# Mutating a nanobody against a DUF600 family protein

The target is a DUF600 family protein from Luteimonas, possibly a single domain of it: MIPGQDTDLYQRIGEILASVMPARAQRISALATVGDDWSEVSFEFAGDDGKPAHFGFDQHPAQAAGDIGEALIELRKRMSADGSEPWSHCRFDMDRGGKFDLDFDYAPLDV

The starting binder is a nanobody (VHH) of 113 residues: DVQLQASGGGSVQAGGSLRLSCVASQNINFGVPMGWYRQVPGSQRERVALIVLDVPFYAGSVEGRFTISRDNAKNSIYLQMNNLKPEDSAVYYCRAQSGRDYWGQGTQVTVSS

A model of the two together, with the target as the first chain:
């Protein structure tokens, strides 16, 4: 595993989020539940008034969710490659300037 | 169990710099997220910085002034704090997320006007 590949995953997620971010949103978040070979990804937006925005795309949000999910499955694998316990939930936030943030949760997955 | 020891706090005038260190008692896997949090009495603990697979993430209030780094050979992370402001005064804690949370004991940072 080459460390430089991890930066590429974050960059790709950010580019995908930018592609589905509404012009008036101040922030976009990808909220994910991730297993070994599957993911569920949804988006949240915050508008100019701080209220959440949940839709309004004229682009490819289903494709974006799938592509982000694939990147998160790989990130999860890299983070647990040494035998570390894998996380189950992830929040990837990005503001309009492209600054992003990340948070993890290790709660057990419900089947 | 992993034990984390935070150090490097102290008193400094506004505009000054400090460097915090957090040393783990044993090797921390590269995939383990590590970070710095801070707390003033009477407030909730807030995340200051996080490093995941050598990629850093910062709170907006410290962006451009603080730098988190990891030195795997020394089992350590650092927080370089530049252009300190009185509102940066707090107890700073390091954290490692390896299936569960491991916290350092904290180091006091005091920034005077």
């Amino acid at each position: 595993m080459i460390p430089g590949q991890d930066t590429d995953l974050y960059q790709r997620i950010g580019e995908i989020l930018a592609s589905v971010m509404p012009a008036r949103a101040q922030r976009i978040s990808a909220l994910a539940t991730v297993g070994d070979d599957w993911s569920e990804v949804s988006f949240e937006f915050a508008g100019d008034d701080g209220k959440p925005a949940h839709f309004g795309f004229d682009q490819h949000p289903a494709q974006a969710a799938g592509d982000i999910g694939e990147a998160l499955i790989e990130l999860r694998k890299r983070m647990s490659a040494d035998g570390s316990e894998p996380w189950s939930h992830c929040r990837f936030d990005m503001d309009r300037g492209g600054k992003f943030d990340l948070d993890f949760d290790y709660a057990p997955l419900d089947v | 169990d992993v034990q984390l020891q935070a150090s490097g706090g102290g008193s400094v005038q506004a505009g000054g710099s400090l460097r915090l260190s957090c040393v783990a008692s044993q090797n921390i896997n590269f995939g383990v997220p590590m970070g710095w949090y801070r707390q003033v009495p009477g407030s909730q603990r807030e995340r200051v910085a996080l490093i995941v697979l050598d990629v850093p993430f910062y709170a907006g209030s410290v962006e451009g002034r603080f730098t988190i780094s990891r030195d795997n050979a020394k089992n350590s992370i650092y927080l370089q704090m530049n252009n300190l402001k009185p509102e940066d005064s707090a107890v700073y804690y390091c954290r490692a997320q390896s299936g569960r949370d491991y916290w350092g004991q904290g180091t006091q940072v005091t920034v005077s006007s």

Residues are numbered sequentially along each chain, not by an antibody scheme. Every structure and outcome here comes from computational prediction, and none from an assay.

The site on the target combines helical residues (D6, T7, Y10, L75, R78, M79), a strand from K99 to F104, and loop residues (D82, S84, E85, Y106). The starting binder sets CDR1 against target M79, D82, S84 and F104, while CDR2 spans the helices and the strand. CDR3 reaches target Y106, and framework residues R47 and E63 form salt bridges with target D101 and K99.

Each variant is made from the best design so far, the incumbent, and compared with it.

## F30->Y

Binder F30, in CDR1, only grazes target D82. There is reason to expect that F30->Y makes binding to the target stronger.

Y30 hydrogen-bonds to target D6, and the backbones of binder Y30 and G31 now bond to target D82. Binder V55 also gains contact with target D6. The added hydroxyl plausibly helps settle the loop against these acidic residues. This variant becomes the incumbent.

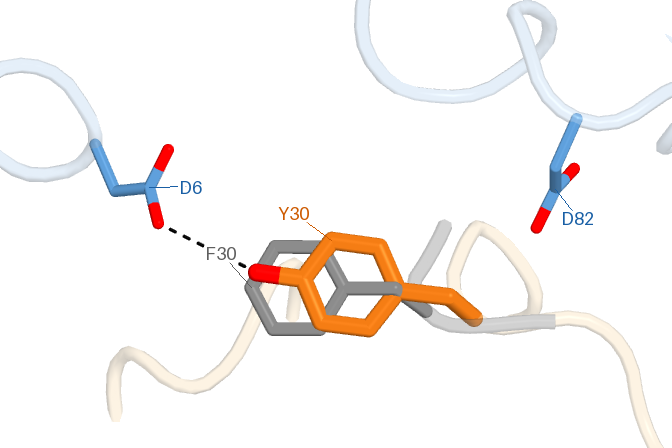
F30->Y beside target D6 and D82, with the old side chain in gray, the new one in orange and target residues in blue. Throughout, dashed lines are the polar contacts of just the one model drawn; the discussion ignores those that don't recur across predictions.

## Y58->M

Binder Y58, in CDR2, hydrogen-bonds through its backbone to target K99. In the prediction, Y58->M leaves binding about as it is.

M58 makes the same bond, as one might expect of a contact that does not use the side chain. The incumbent keeps Y58.

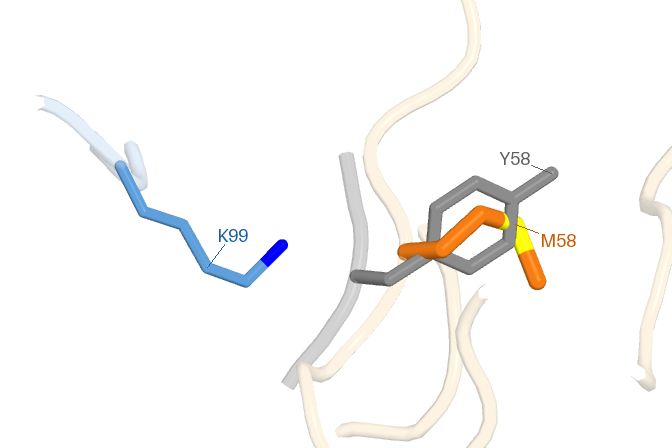
Y58->M next to target K99.

## F57->Y

Binder F57, in CDR2, rests against target Y10, F100 and L102. F57->Y is predicted to render the binder far less potent at binding the target.

The variant cannot be placed on the target with confidence. A likely reason is that this largely nonpolar patch has little room for a hydroxyl, which is also costly to bury without a partner. F57 stays.

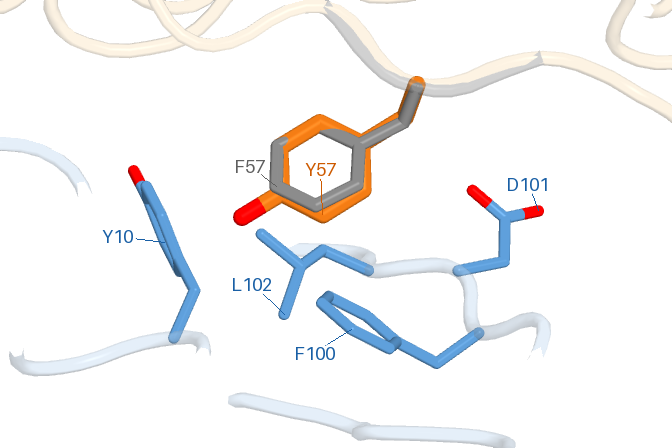
F57->Y laid onto the earlier design's pose, with target Y10, F100, D101 and L102.

## L53->V

Binder L53, in CDR2, lies against target R78 and M79. The model suggests that L53->V leaves affinity for the target much lower than before.

No reliable pose emerges. Valine is still hydrophobic, but it is shorter and branches closer to the backbone, so it may fail to reach the helix surface that leucine covers. The mutation is dropped.

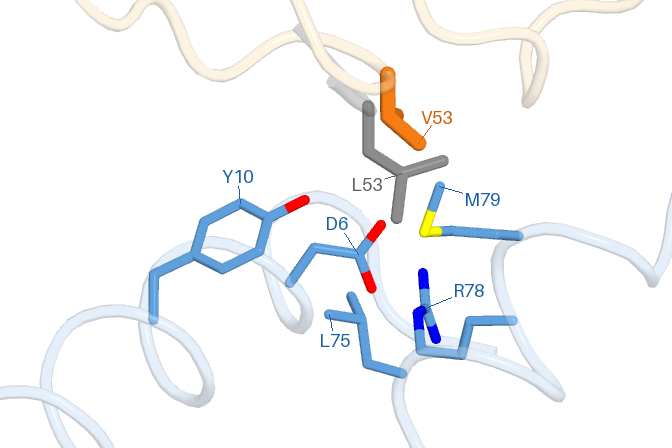
L53->V with target D6, Y10, L75, R78 and M79.

## V55->F

Binder V55, also in CDR2, touches target D6, T7 and Y10. We can expect V55->F to make binding stronger.

F55 keeps target T7 and Y10 and trades D6 for F100. Elsewhere, binder Q97 settles against target Y106, and binder L50 loses contact with target L102. The larger ring probably helps by joining the target's aromatic pair, Y10 and F100. The incumbent now carries F30->Y/V55->F.

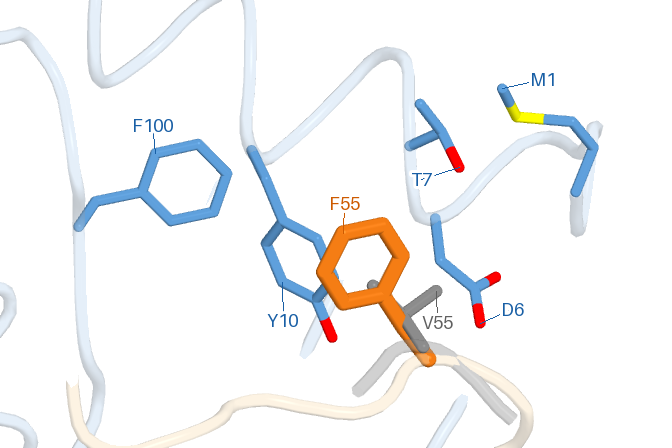
V55->F among target M1, D6, T7, Y10 and F100.

## F55->Q

Binder F55 now sits against target T7, Y10 and F100. As modelled, F55->Q weakens binding to the target.

Q55 still touches target T7 and Y10 and adds a hydrogen bond to T7, while binder L50 regains target L102. The contact with target F100 is gone, however. Both valine and glutamine miss F100 and fare worse than phenylalanine, which suggests that aromatic packing matters here. F55 is retained.

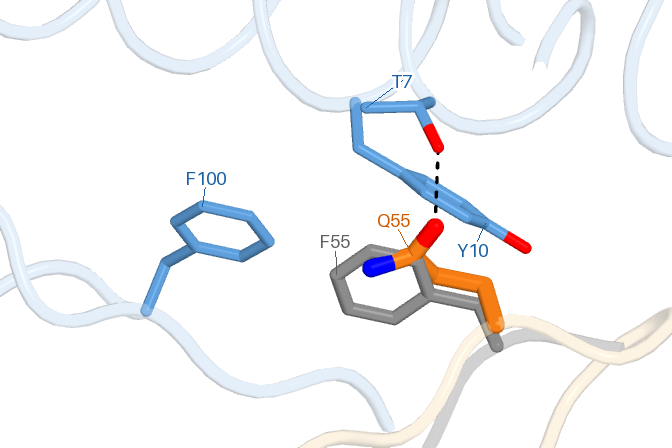
F55->Q with target T7, Y10 and F100.

## F57->K

In the incumbent, the ring of binder F57 contacts target Y10, F100, D101 and L102. F57->K is expected to render the binder much less potent at binding.

The prediction finds no dependable binding mode. Although target D101 is nearby, lysine probably puts a charge among nonpolar groups while giving up the ring's broad packing surface. The incumbent stands.

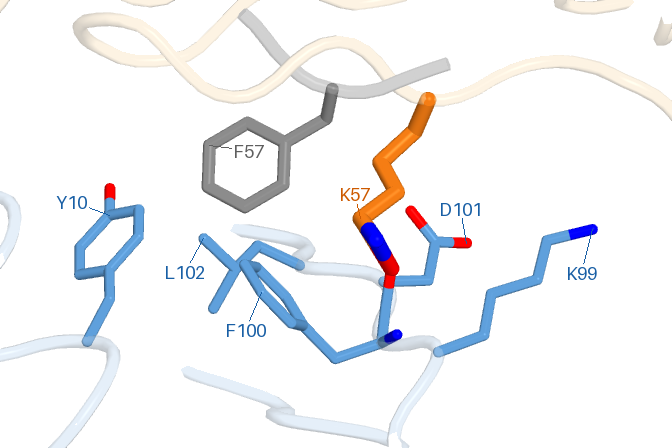
F57->K with target Y10, K99, F100, D101 and L102.

## P33->M

Binder P33, in CDR1, nestles against target M79 and F104. The model suggests that P33->M leaves affinity far lower than before.

The placement of this variant is uncertain. Proline is compact and restricts the backbone, so a long, flexible methionine could crowd the contact, loosen the loop, or both. P33 is kept.

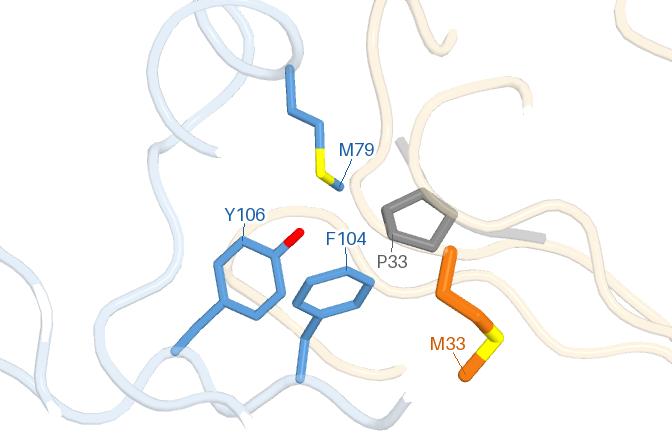
P33->M laid onto the earlier design's pose, with target M79, F104 and Y106.

## G31->K/Q97->T

Binder G31, in CDR1, bonds through its backbone to target D82. Binder Q97, in CDR3, hydrogen-bonds to the backbone of target F104, and both touches target Y106 and bonds to it through its own backbone. There is reason to expect that G31->K/Q97->T makes binding much weaker.

No convincing complex is predicted. Lysine may not fit where glycine sat, and threonine may be too short to reach the strand, but this variant cannot separate the two effects. Neither mutation is carried forward.

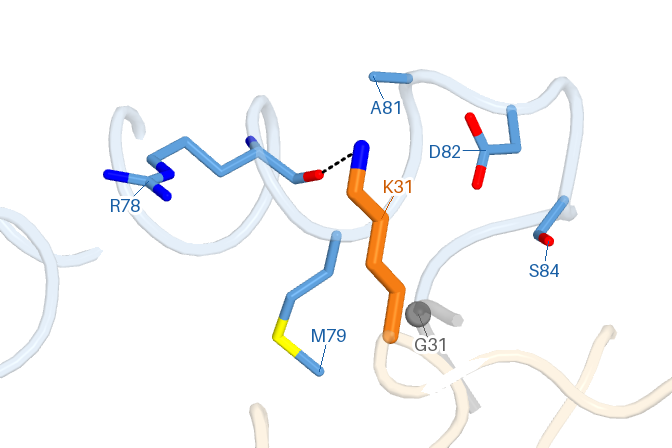
The G31->K mutation with target R78, M79, A81, D82 and S84.

## F57->M

Binder F57 lies between target Y10 and the strand residues F100, D101 and L102. By prediction, F57->M greatly weakens binding.

The binder adopts a different pose, in which M57 meets the target's own F55, G56, F57 and P61. Hydrophobicity alone seems insufficient to hold the original arrangement, which may depend on a flat, rigid ring. The incumbent is unchanged.

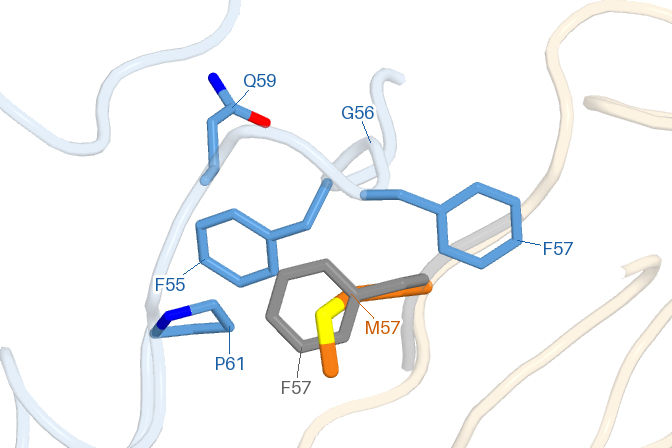
F57->M with the old binder laid onto the new pose, beside target F55, G56, F57, Q59 and P61.

## V52->Y

Binder V52, in CDR2, shares target M79 and F104 with binder P33. V52->Y is computed to render the binder far less potent at binding the target.

There is no trustworthy pose to inspect. Tyrosine is probably too bulky for the space that valine fills, in keeping with the result of enlarging P33 on the same patch. V52 remains.

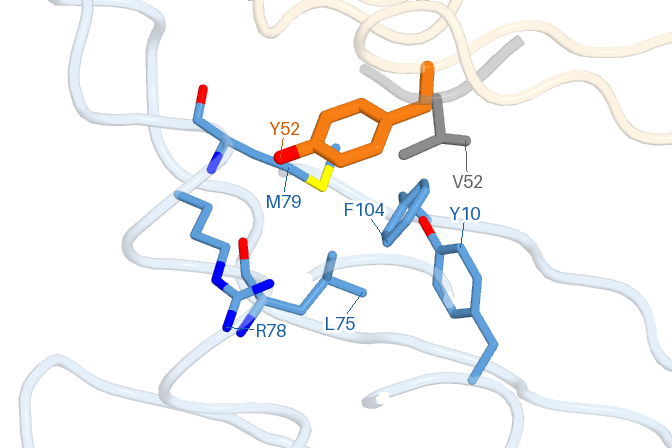
V52->Y laid onto the earlier design's pose, with target Y10, L75, R78, M79 and F104.

## Y58->T

Binder Y58 holds target K99 through a backbone hydrogen bond. The model suggests that Y58->T leaves affinity higher than before.

T58 makes that same bond, so the contacts do not explain the gain. Since methionine made no clear difference, simply removing the ring is an unlikely cause; perhaps the beta-branched threonine favors the local backbone shape. T58 joins Y30 and F55 in the incumbent.

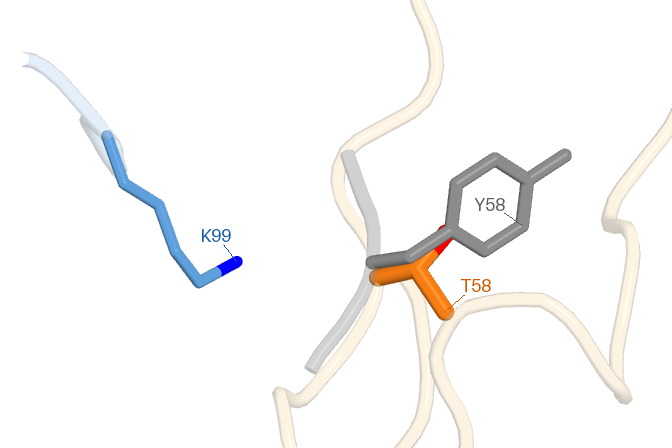
Y58->T next to target K99.

## N29->P/Q97->L

Binder N29, in CDR1, touches target D82, while binder Q97 has hydrogen bonds with target F104 and Y106. There are grounds to expect that N29->P/Q97->L makes binding stronger.

Both new residues make only glancing contact, P29 with target D82 and S84, and L97 with target D103 and Y106. The backbone of binder G99 gains a hydrogen bond to target E85, and binder Y30 loses a contact with target Q5. The benefit may come from repositioned loops, though neither mutation can be credited alone. Both enter the incumbent.

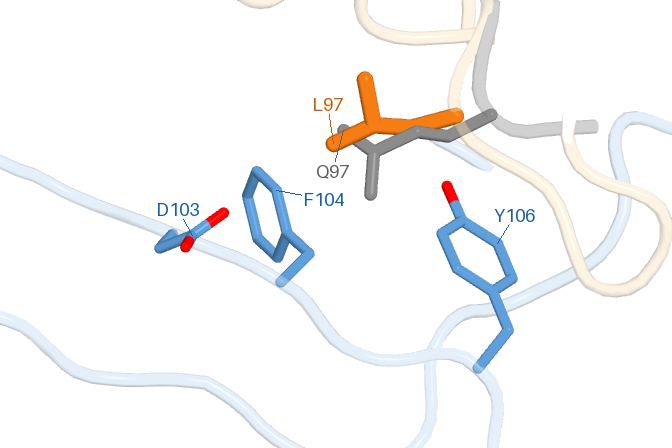
The Q97->L mutation with target D103, F104 and Y106.

## G31->R

Binder G31 offers its backbone to target D82 in a hydrogen bond. In the model, G31->R sharply weakens binding.

R31 lies against target M79 and A81, and the pose shifts. Binder Y37 gains a bond to target D103, and binder V52 touches and bonds to target Y10. Meanwhile, the backbone bonds from binder Y30, T58 and G99 to target D82, K99 and E85, respectively, all disappear. Glycine probably permits a close approach that a long side chain prevents, which would also fit the variant containing K31. G31 stays.

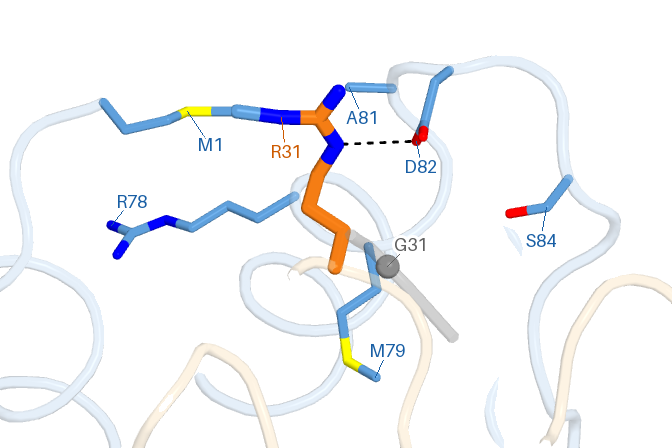
G31->R with target M1, R78, M79, A81, D82 and S84.

## F57->Y in the current incumbent

Binder F57 still contacts target Y10, F100, D101 and L102, now with binder F55 and T58 nearby. F57->Y is predicted to render this binder much less potent at binding.

Of those partners, Y57 keeps only F100. The hydroxyl is thus unfavorable in two backgrounds, and together with the lysine and methionine results this points to a need for a wholly nonpolar ring. The variant is set aside.

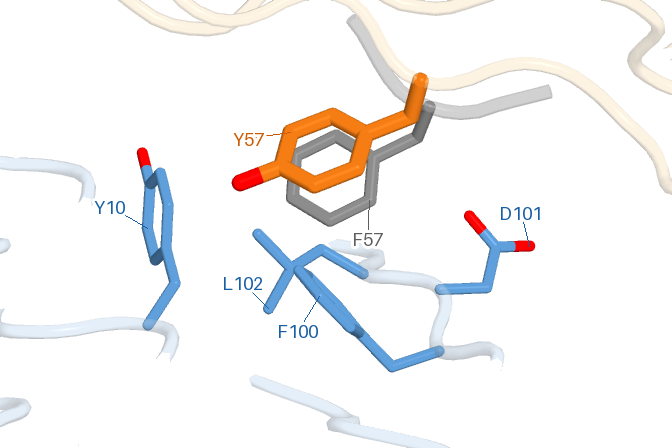
F57->Y with target Y10, F100, D101 and L102.

## Y30->R/L53->R

At this stage, binder Y30 bonds through its backbone to target D82, and binder L53 touches target D6 and M79. The model suggests that Y30->R/L53->R leaves affinity lower than before.

R30 forms a salt bridge with target D82 and a hydrogen bond to target Q5. R53 pairs with target D6 and D82, lies along target R78 and M79, and bonds to the R78 backbone. Among other rearrangements, binder R95 gains a salt bridge with target D103, but binder E63 loses its bridge to target K99, and binder G99 its bond to target E85.

The new charge pairs may not repay those losses and the cost of stripping water from arginine. Neither mutation can be singled out, and neither is kept.

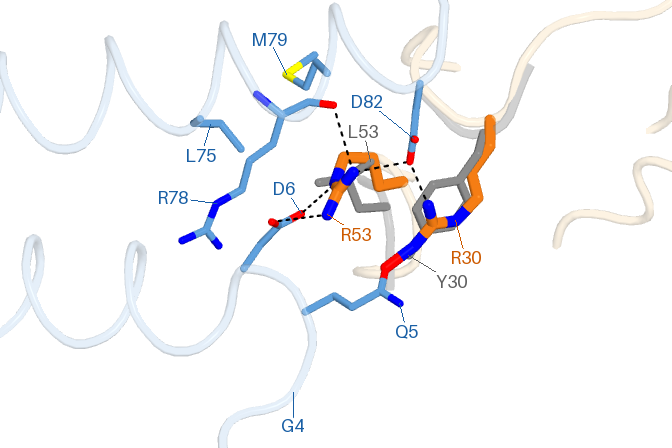
Y30->R/L53->R with target G4, Q5, D6, L75, R78, M79 and D82.

## L97->Y

Binder L97, in CDR3, just brushes target D103 and Y106. We have reason to expect that L97->Y makes binding weaker.

Y97 packs against target Y106, so the contacts offer no obvious cause. The larger ring may be harder for the loop to accommodate. The incumbent keeps L97.

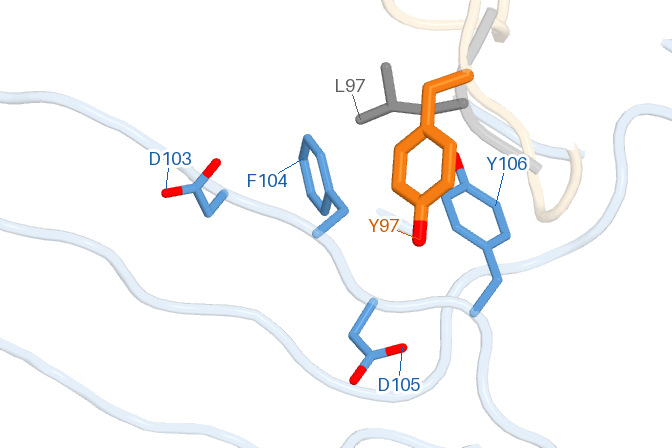
L97->Y with target D103, F104, D105 and Y106.

## D54->N

Binder D54, in CDR2, makes a backbone hydrogen bond to target D6, with the two negative side chains close together. As computed, D54->N greatly weakens binding.

N54 has no persistent contact with the target. Removing a charge repulsion would ordinarily help, so the aspartate may have another role, such as shaping the CDR2 turn that presents the backbone. D54 is retained.

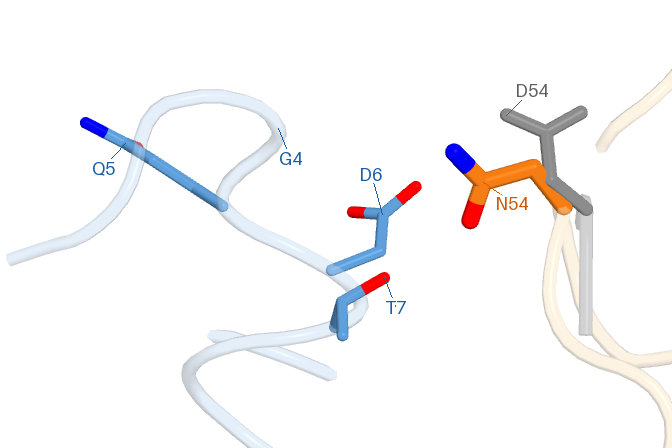
D54->N with target G4, Q5, D6 and T7.

## S98->D

Binder S98, in CDR3, makes only light contact with target E85 and Y106. S98->D is expected to render the binder far less potent at binding the target.

D98 touches the same residues just as lightly, but neighboring binder G99 loses its backbone bond to target E85. Repulsion between the new carboxylate and E85 is a plausible cause. S98 stays.

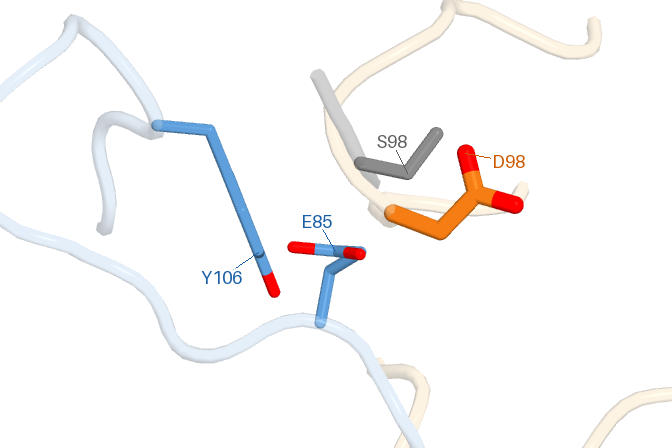
S98->D with target E85 and Y106.

## The final design and what the target wants

The best design carries N29->P/F30->Y/V55->F/Y58->T/Q97->L. It is predicted to bind far better than the starting nanobody, and its interface is modelled with confidence.

Its sequence is: DVQLQASGGGSVQAGGSLRLSCVASQNIPYGVPMGWYRQVPGSQRERVALIVLDFPFTAGSVEGRFTISRDNAKNSIYLQMNNLKPEDSAVYYCRALSGRDYWGQGTQVTVSS

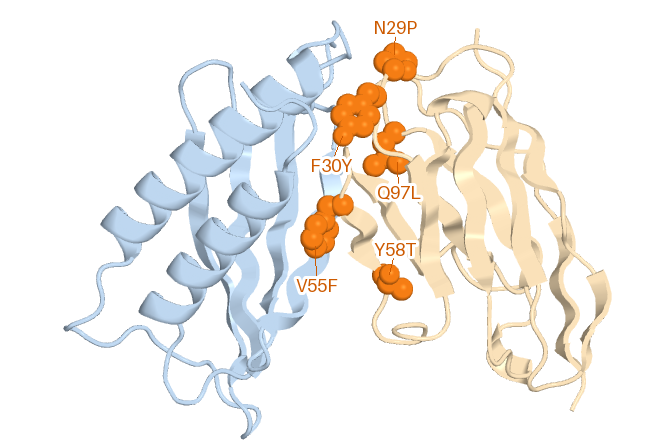
The whole final complex, with the target in pale blue, the binder in pale orange and the side chains that differ from the start as orange spheres.

The predictions favor a closely fitted hydrophobic center. Phenylalanines at binder positions 55 and 57 cover target Y10 and F100, and position 57 accepts none of the alternatives tried. Against target M79 and F104, the compact binder residues P33 and V52 are preferred, while position 53 does better with leucine than with the shorter valine.

Around that center, the predictions favor loops that present their backbones for hydrogen bonding: binder Y30 and G31 to target D82, binder D54 to target D6, binder T58 to target K99, and binder G99 to target E85. Residue identity matters even here, with tyrosine preferred at 30, glycine at 31, aspartate at 54 and threonine at 58. Binder P29 and L97 are supported as a pair. In the framework, R47 forms salt bridges with target D101 and D103, and E63 with target K99, although no variant tests either position.

The predictions argue against added bulk at binder positions 31, 33 and 52, glutamine at 55, tyrosine at 97 and a negative charge at 98. They also caution against matching charges by inspection, since both placing arginines at 30 and 53 together and neutralizing binder D54 lower the predicted affinity despite the acidic target residues nearby.